The binder covered a mostly helical face of a nucleotidyltransferase from the Patescibacteria group, where a strip of exposed phenylalanines ran between charged and polar side chains.

Target sequence: MLTDGQTNTIHTYASQKPISLVYLFGSQATGDVGPSSDYDFAVLFDRLLSSGERFDLKLDFVNFLSGIVKTDKIDVVDLNVAPVSFAFETTTKGVCLFGNRQVQDDFEFLTFQRFQDQRFYLKRYASEIVARIAATGFD

The starting design was a 64-residue minibinder with two helices: MMTEKEEEEEEEEEEEVFEMEVEALKKFAERLVERAKSGKDGDVKSFAEKILFFFIRFLIFLLD

Here is the predicted structure of the unmutated complex.
């Protein structure tokens, strides 16, 4: 769990960087914490950043966070390239710490849409395979 | 040809996805209420329409 002071400091830091959204997820977001629990963050970076720029900024953010939460057990995930299922879980079960309300809503709507699209596609594909096996058999 | 174990894993997976979609819909509904209290009528209608879209798709999948 983050204190209000820690949350405010993260908000201020993120506001000065090309960062669109910051989420806290995992055990620190759900409250299932122990003394050795990790701090898991997910960041949506400005869309104009290159992969190299995102990597550098991610490392910068990890270093900043370690000074705040007093642990090296920190993970930061780049949401710009995260799998759809990961992004959906993170935005649904996590807590948004920073970002414009409209940007957050737009991202979470898009993520939910993509998740449902993927789910429909995979279910349809699996059904087609089963139907083909039933029609042809293994013999 | 699904084994009994594979059937149980598939059922558990579908349950987890179902629960997560319900959780997402609940969060969006809470945000809809917040928008309605703020008095942004146009904002509320657009937001509600998107939630309805996701809910209908959820129901279609459930009734599969």
């Amino acid at each position: 769990m983050l204190t209000d002071g820690q949350t405010n400091t993260i908000h201020t830091y993120a506001s000065q960087k090309p960062i669109s959204l910051v989420y806290l997820f995992g055990s620190q977001a759900t409250g299932d914490v122990g003394p050795s629990s990790d701090y898991d963050f997910a960041v949506l970076f400005d869309r104009l950043l290159s992969s190299g720029e995102r990597f550098d900024l991610k490392l910068d953010f990890v270093n900043f966070l370690s000074g705040i939460v007093k642990t090296d057990k920190i993970d930061v995930v780049d949401l710009n390239v995260a799998p759809v299922s990961f992004a959906f879980e993170t935005t649904t079960k996590g807590v948004c710490l920073f970002g414009n309300r409209q940007v957050q809503d737009d991202f979470e709507f898009l993520t939910f849409q993509r998740f449902q699209d993927q789910r429909f596609y995979l279910k349809r594909y699996a059904s087609e395979i089963v139907a083909r096996i039933a029609a042809t058999g293994f013999d | 040809m699904m084994t009994e174990k594979e059937e149980e894993e598939e059922e558990e997976e579908e349950e987890e996805v179902f629960e997560m979609e319900v959780e997402a819909l609940k969060k969006f509904a809470e945000r809809l209420v917040e928008r309605a209290k703020s008095g942004k009528d146009g904002d509320v209608k657009s937001f509600a329409e998107k939630i309805l879209f996701f809910f209908i798709r959820f129901l279609i999948f459930l009734l599969d």

All structures and changes in binding described here were predicted by computation, and none was measured.

The binder's first helix laid M20, A24, L25 and F28 across a patch formed by target F88, T92, F109 and F112, while its R31 and R35 met the acidic edge at target D105 and E108. The second helix ran from target F109 toward F120 and K123. Each step was made on the incumbent, the best design up to that point, and judged against it.

The first step changed F to V at position 54, in the second helix. The phenylalanine had rested against target F109, F112 and Q113, with its backbone hydrogen-bonded to Q116. The variant ranked higher and became the incumbent. Valine kept the backbone bond and touched target F112 and Q116, and its neighbors gained contacts: binder K50 with target D106, I51 with target F109, and F53 with target Q113. The smaller side chain probably let the whole helix settle more snugly.

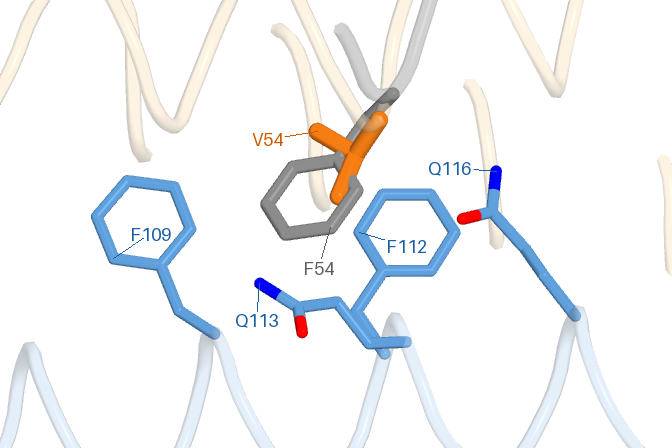
F to V at position 54, with the old side chain in gray, the new one in orange, and target F109, F112, Q113 and Q116 in blue. The close-ups each come from a single predicted structure, whose polar contacts are dashed; some don't hold up in repeat predictions, and the text doesn't count them.

Next came K to R at position 50, where the lysine had paired with target D106 and leaned on F109. Predicted binding was improved, and the arginine was carried forward. It had the same partners as the lysine, so the contacts alone did not explain the gain. Its flat guanidinium group may simply have been better suited to lying between a carboxylate and an aromatic ring.

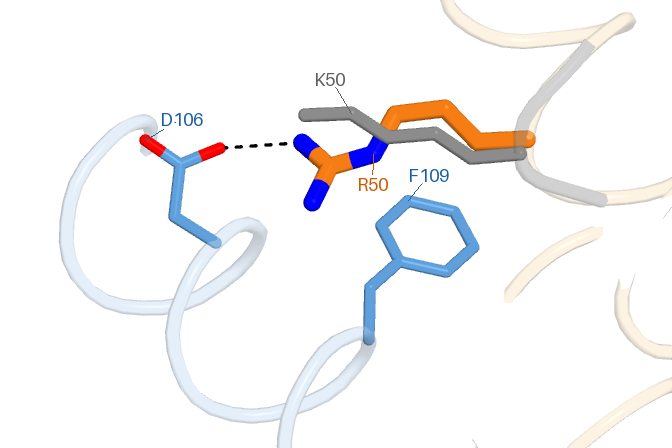
K to R at position 50, beside target D106 and F109.

The third step substituted T to S at position 3, in the N-terminal loop, where threonine had no lasting contact with the target. Predicted binding was essentially unchanged, and the incumbent stayed. Serine found no partner either, so the missing methyl group presumably mattered little.

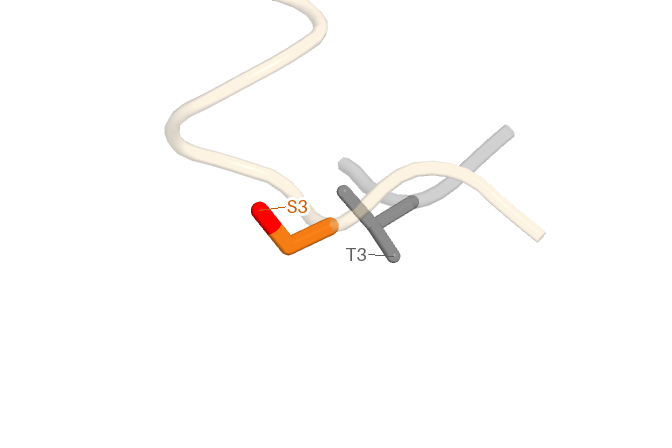
T to S at position 3, with no target residue near enough to draw.

The fourth step was V to Y at position 54. Valine had been touching target F112 and making the backbone hydrogen bond to Q116. The calculation strongly disfavored the substitution, and valine was retained. Tyrosine reached target F109, F112 and Q113 and even hydrogen-bonded to Q113, but binder F53 came off Q113 and binder R57 came off Q116. Together with the original phenylalanine, this suggested that an aromatic ring here acted as a wedge, making its own contacts at its neighbors' expense.

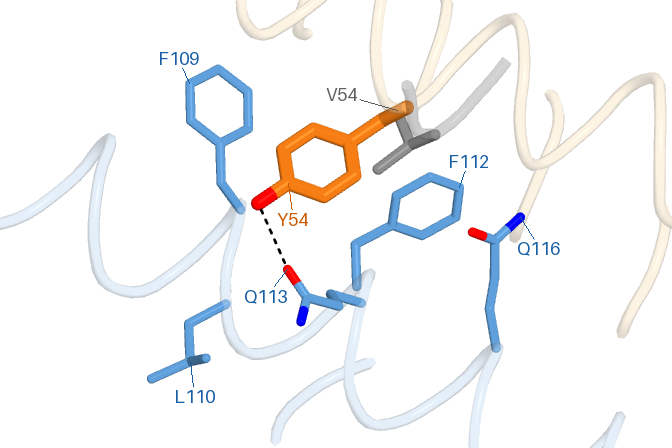
V to Y at position 54, among target F109, L110, F112, Q113 and Q116.

M to L at position 2 replaced a loop methionine that had no steady hold on the target. The variant ranked about level with the incumbent and was not kept. Leucine also stayed out of the interface, which likely left its different shape with nothing to act on.

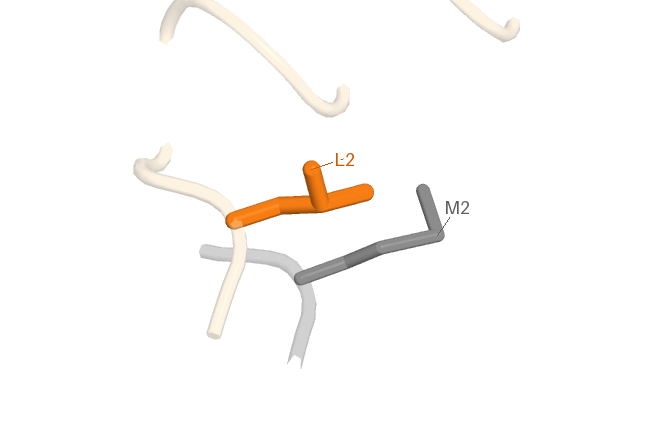
M to L at position 2, with no target residue within drawing distance.

The sixth step combined V to Y at position 17, R to P at position 50 and F to Y at position 61. On the target, the valine had touched F115 and R119, the arginine D106 and F109, and the phenylalanine R119 and F120. Predicted affinity was far lower, and all three were dropped. The variant could not be placed reliably on the target, so there were no new contacts to read. Proline was the natural suspect, since it lacks the amide hydrogen a helix relies on and could not replace the salt bridge, but neither tyrosine could be cleared.

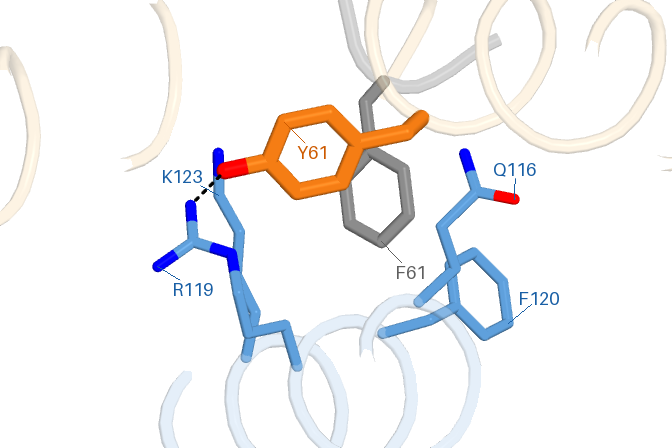
F to Y at position 61, near target Q116, R119, F120 and K123.

Then came E to N at position 21, in the first helix. The glutamate had stretched across target F88, F112 and F115 to form a salt bridge with R119. This variant ranked far lower, and glutamate stayed. Asparagine still touched F88 and F112 and hydrogen-bonded to target Q116, but reached neither F115 nor R119. The second helix picked up some packing, while binder V54 lost its backbone bond to Q116. Charge need not have been the main cause: a short side chain holding a polar amide among aromatic rings probably filled the site poorly and disturbed the bonding around Q116.

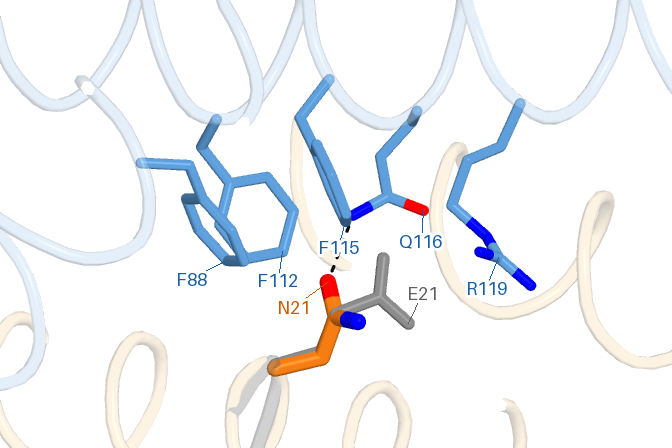
E to N at position 21, surrounded by target F88, F112, F115, Q116 and R119.

The eighth step made three substitutions along the first helix: V to D at position 17, F to L at position 28 and S to E at position 38. The valine had lain against target F115 and R119, the phenylalanine against E108, F109 and F112, and the serine had no regular partner. The combination was expected to enhance affinity and became the incumbent.

Aspartate kept the valine's contacts and added a salt bridge to target R119. Leucine stayed on target F109 and F112 while withdrawing from E108. The new glutamate paired with target R101, taking over from binder E34. Elsewhere, binder E21 gained a hydrogen bond to target Q116 and binder K27 one to the backbone of target G94, although binder R35 now sat near the like charge of R101. Better charge pairing at both ends of the patch and less bulk in its middle were plausible reasons, but no single substitution could be given the credit.

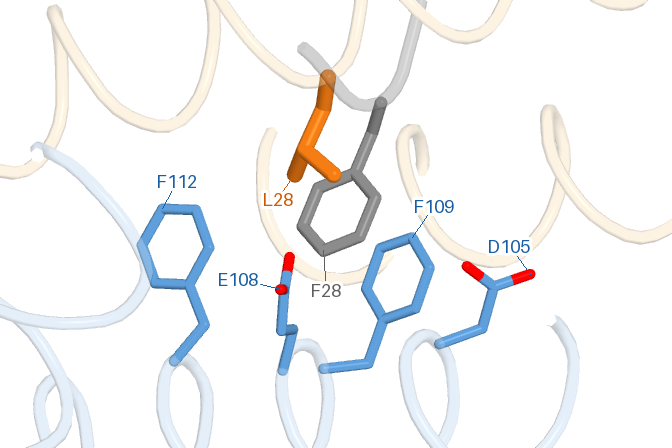
F to L at position 28, facing target D105, E108, F109 and F112.

A to M at position 24 lengthened a side chain that had nestled against target F88, T92 and F112. Predicted affinity hardly moved, so alanine remained. Methionine kept those contacts and extended to target E108. There was evidently room for it, though any extra packing may have been offset by the cost of ordering a flexible chain.

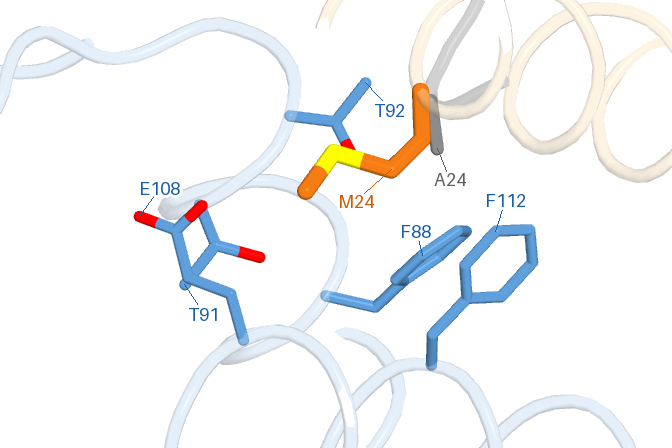
A to M at position 24, with target F88, T91, T92, E108 and F112.

In the tenth step, R to K at position 31 replaced an arginine that had formed salt bridges with target D105 and E108. The calculation favored neither version, and the incumbent stood. Lysine held only E108, and binder V54 lost a contact it had by then made with target F109. The bridge to D105 seemed dispensable, perhaps because binder R35 also paired with that aspartate.

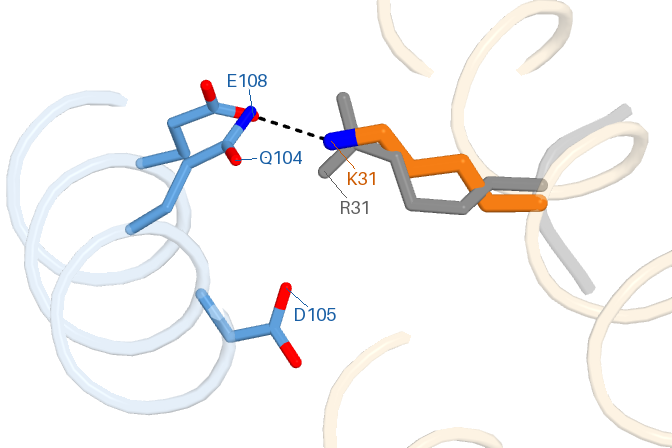
R to K at position 31, opposite target Q104, D105 and E108.

The next step brought together E to M at position 21, A to M at position 24 and D to Q at position 64. The glutamate had lain on target F88, F112 and F115 while bonding to Q116 and R119. The alanine had touched F88, T92 and F112, and the terminal aspartate had only grazed K123. Predicted binding was about the same, and none of the three was adopted.

M21 gave up the polar bonds but still covered the same phenylalanines, M24 again reached target E108, and Q64 lay on target F120. Peripheral contacts shifted both ways: binder E23 gained a salt bridge to target K93, for example, while binder F61 left target K123. Set beside the asparagine result, this suggested that length and nonpolar packing at position 21 mattered more than charge, although the accompanying substitutions could have compensated for a loss.

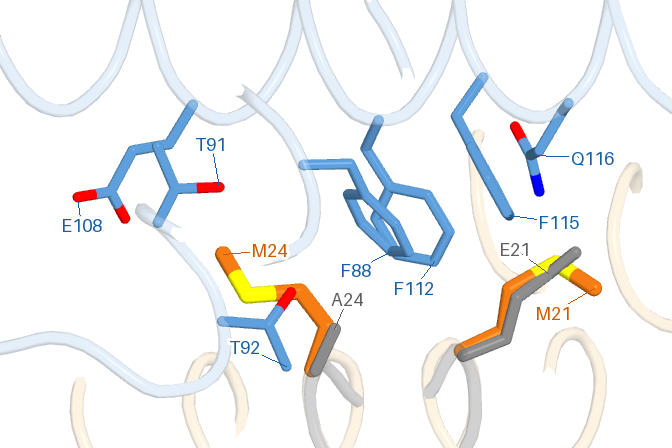
E to M at position 21 and A to M at position 24, with target F88, T92, E108, F112, F115 and Q116.

E to T at position 14 altered a first-helix glutamate that had just brushed target R119. The two designs ranked about equally, and glutamate was left in place. Threonine made the same glancing contact. With binder D17 and E21 already paired to that arginine, a more distant acid probably added little.

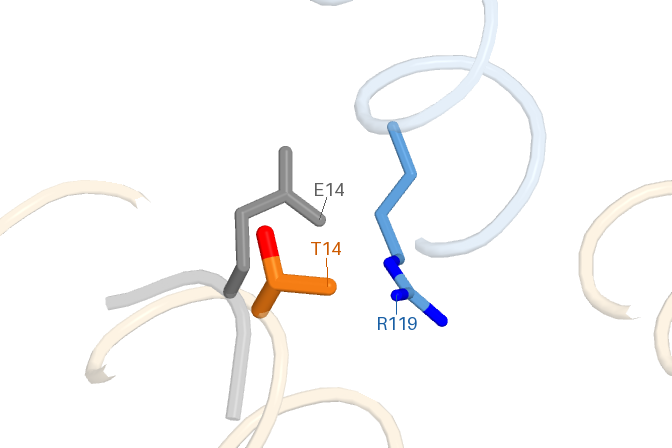
E to T at position 14, near target R119.

The thirteenth step was F to Y at position 53, where the ring had rested on target Q113. It was expected neither to enhance nor to reduce affinity, and was not carried forward. Tyrosine sat on the same glutamine, and binder R50 added some packing against target D106. The hydroxyl found no hydrogen-bond partner on the target, so the ring likely did the same job in both.

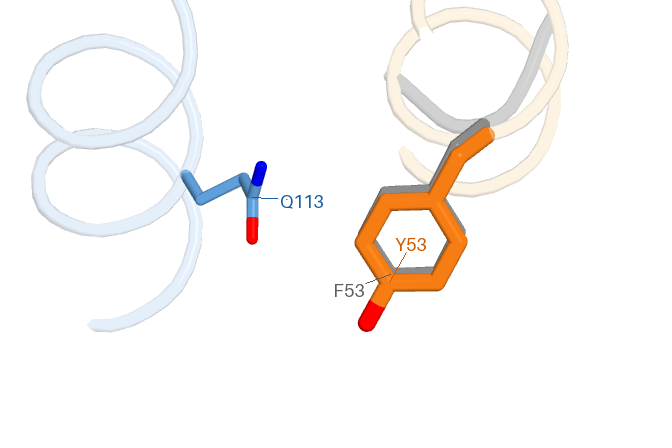
F to Y at position 53, alongside target Q113.

E to L at position 7 fell in the acidic early stretch of the first helix, where the glutamate had made no persistent target contact. Predicted affinity stayed about where it was, as did the incumbent. Leucine made no contact either, and apparently had no target surface to bury itself against.

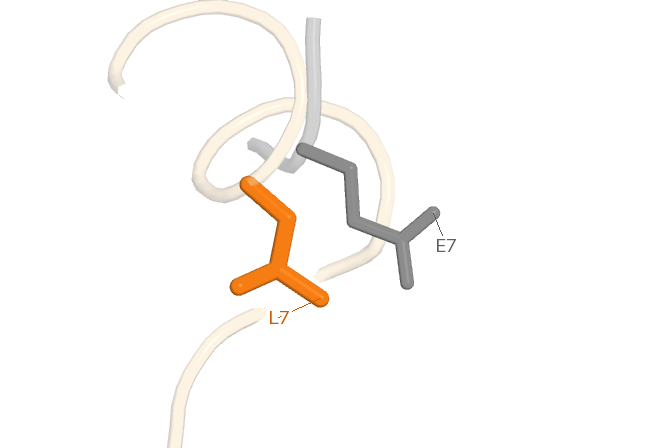
E to L at position 7, with the old binder superposed on the new pose and no target residue close enough to show.

D to Q at position 64 was then made alone, replacing the aspartate that had skimmed target K123. Predicted binding was effectively unchanged, and aspartate remained. Glutamine settled on target F120 while binder R57 lost its contact with that ring, which looked like an even trade.

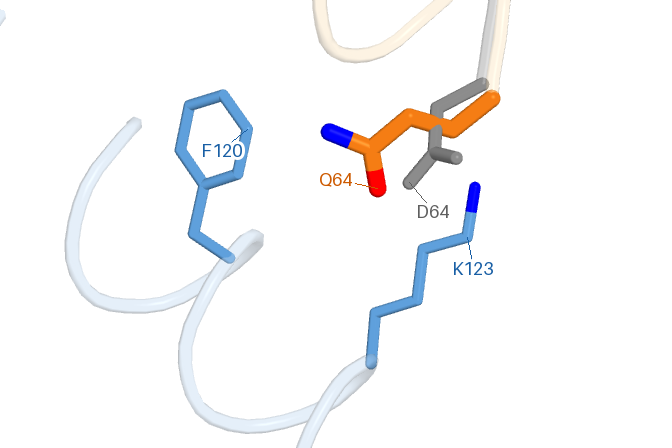
D to Q at position 64, beside target F120 and K123.

The sixteenth step joined E to K at position 21, R to I at position 50 and I to L at position 51. The glutamate had spanned target F88, F112 and F115 and bonded to Q116 and R119. The arginine had paired with target D106, and both it and the isoleucine had touched F109. The set was heavily disfavored by the calculation and was discarded. No dependable binding geometry emerged, so any explanation rested on chemistry. Lysine would have brought a positive charge up to target R119, and isoleucine could not have paired with D106, but the effects of the three substitutions could not be separated.

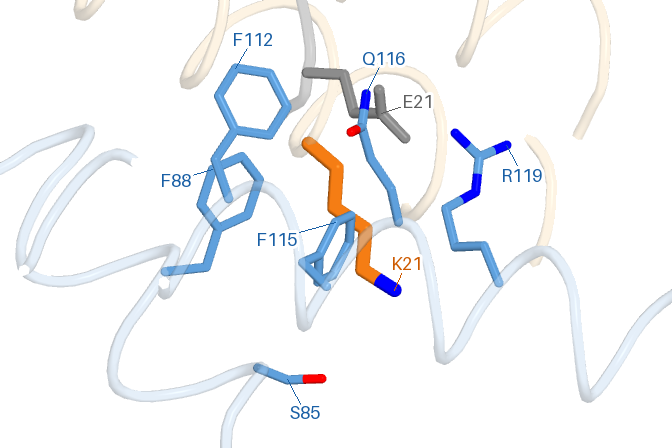
E to K at position 21, with the variant superposed on the earlier design's pose near target F88, F112, F115, Q116 and R119.

The best design overall was therefore the one from the eighth step. It carried V to D at position 17, F to L at position 28, S to E at position 38, K to R at position 50 and F to V at position 54. It ranked far higher than the start, and its interface was predicted with confidence.

Final sequence: MMTEKEEEEEEEEEEEDFEMEVEALKKLAERLVERAKEGKDGDVKSFAERILFVFIRFLIFLLD

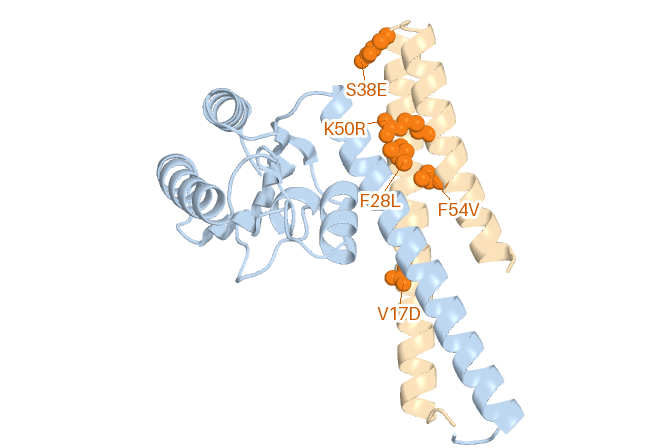
The whole final complex, with the target in pale blue, the binder in pale orange and the side chains that differ from the start as orange spheres.

The predictions favored a binder that met this target's central phenylalanines, F88, F109 and F112, largely with aliphatic side chains: M20, A24, L25, L28, I51 and V54. The clearest case was position 54, where valine ranked above both aromatic residues, whereas position 24 tolerated a longer, flexible chain. The binder's own rings at 47, 53 and 61 lay around this core. Position 21 appeared to need a side chain long enough to cover target F115 as well as F88 and F112, and glutamate did so while also bonding to Q116 and R119.

Around the rim, the favored design matched the target's charges. It placed acids at 17 and 38 against target R119 and R101, although these arrived only in combination with L28. It set basic residues at 31 and 35 against the D105 and E108 patch, arginine in preference to lysine at 50 against D106, and R57 against D117, while K27 bonded to the target backbone around T92. Substitutions at 2, 3, 7, 14 and 64 offered no predicted gain. The predictions argued against an aromatic ring at 54 and a short polar residue at 21 and, less certainly because they came in combinations, against a positive charge at 21 or replacing the arginine at 50 with proline or isoleucine.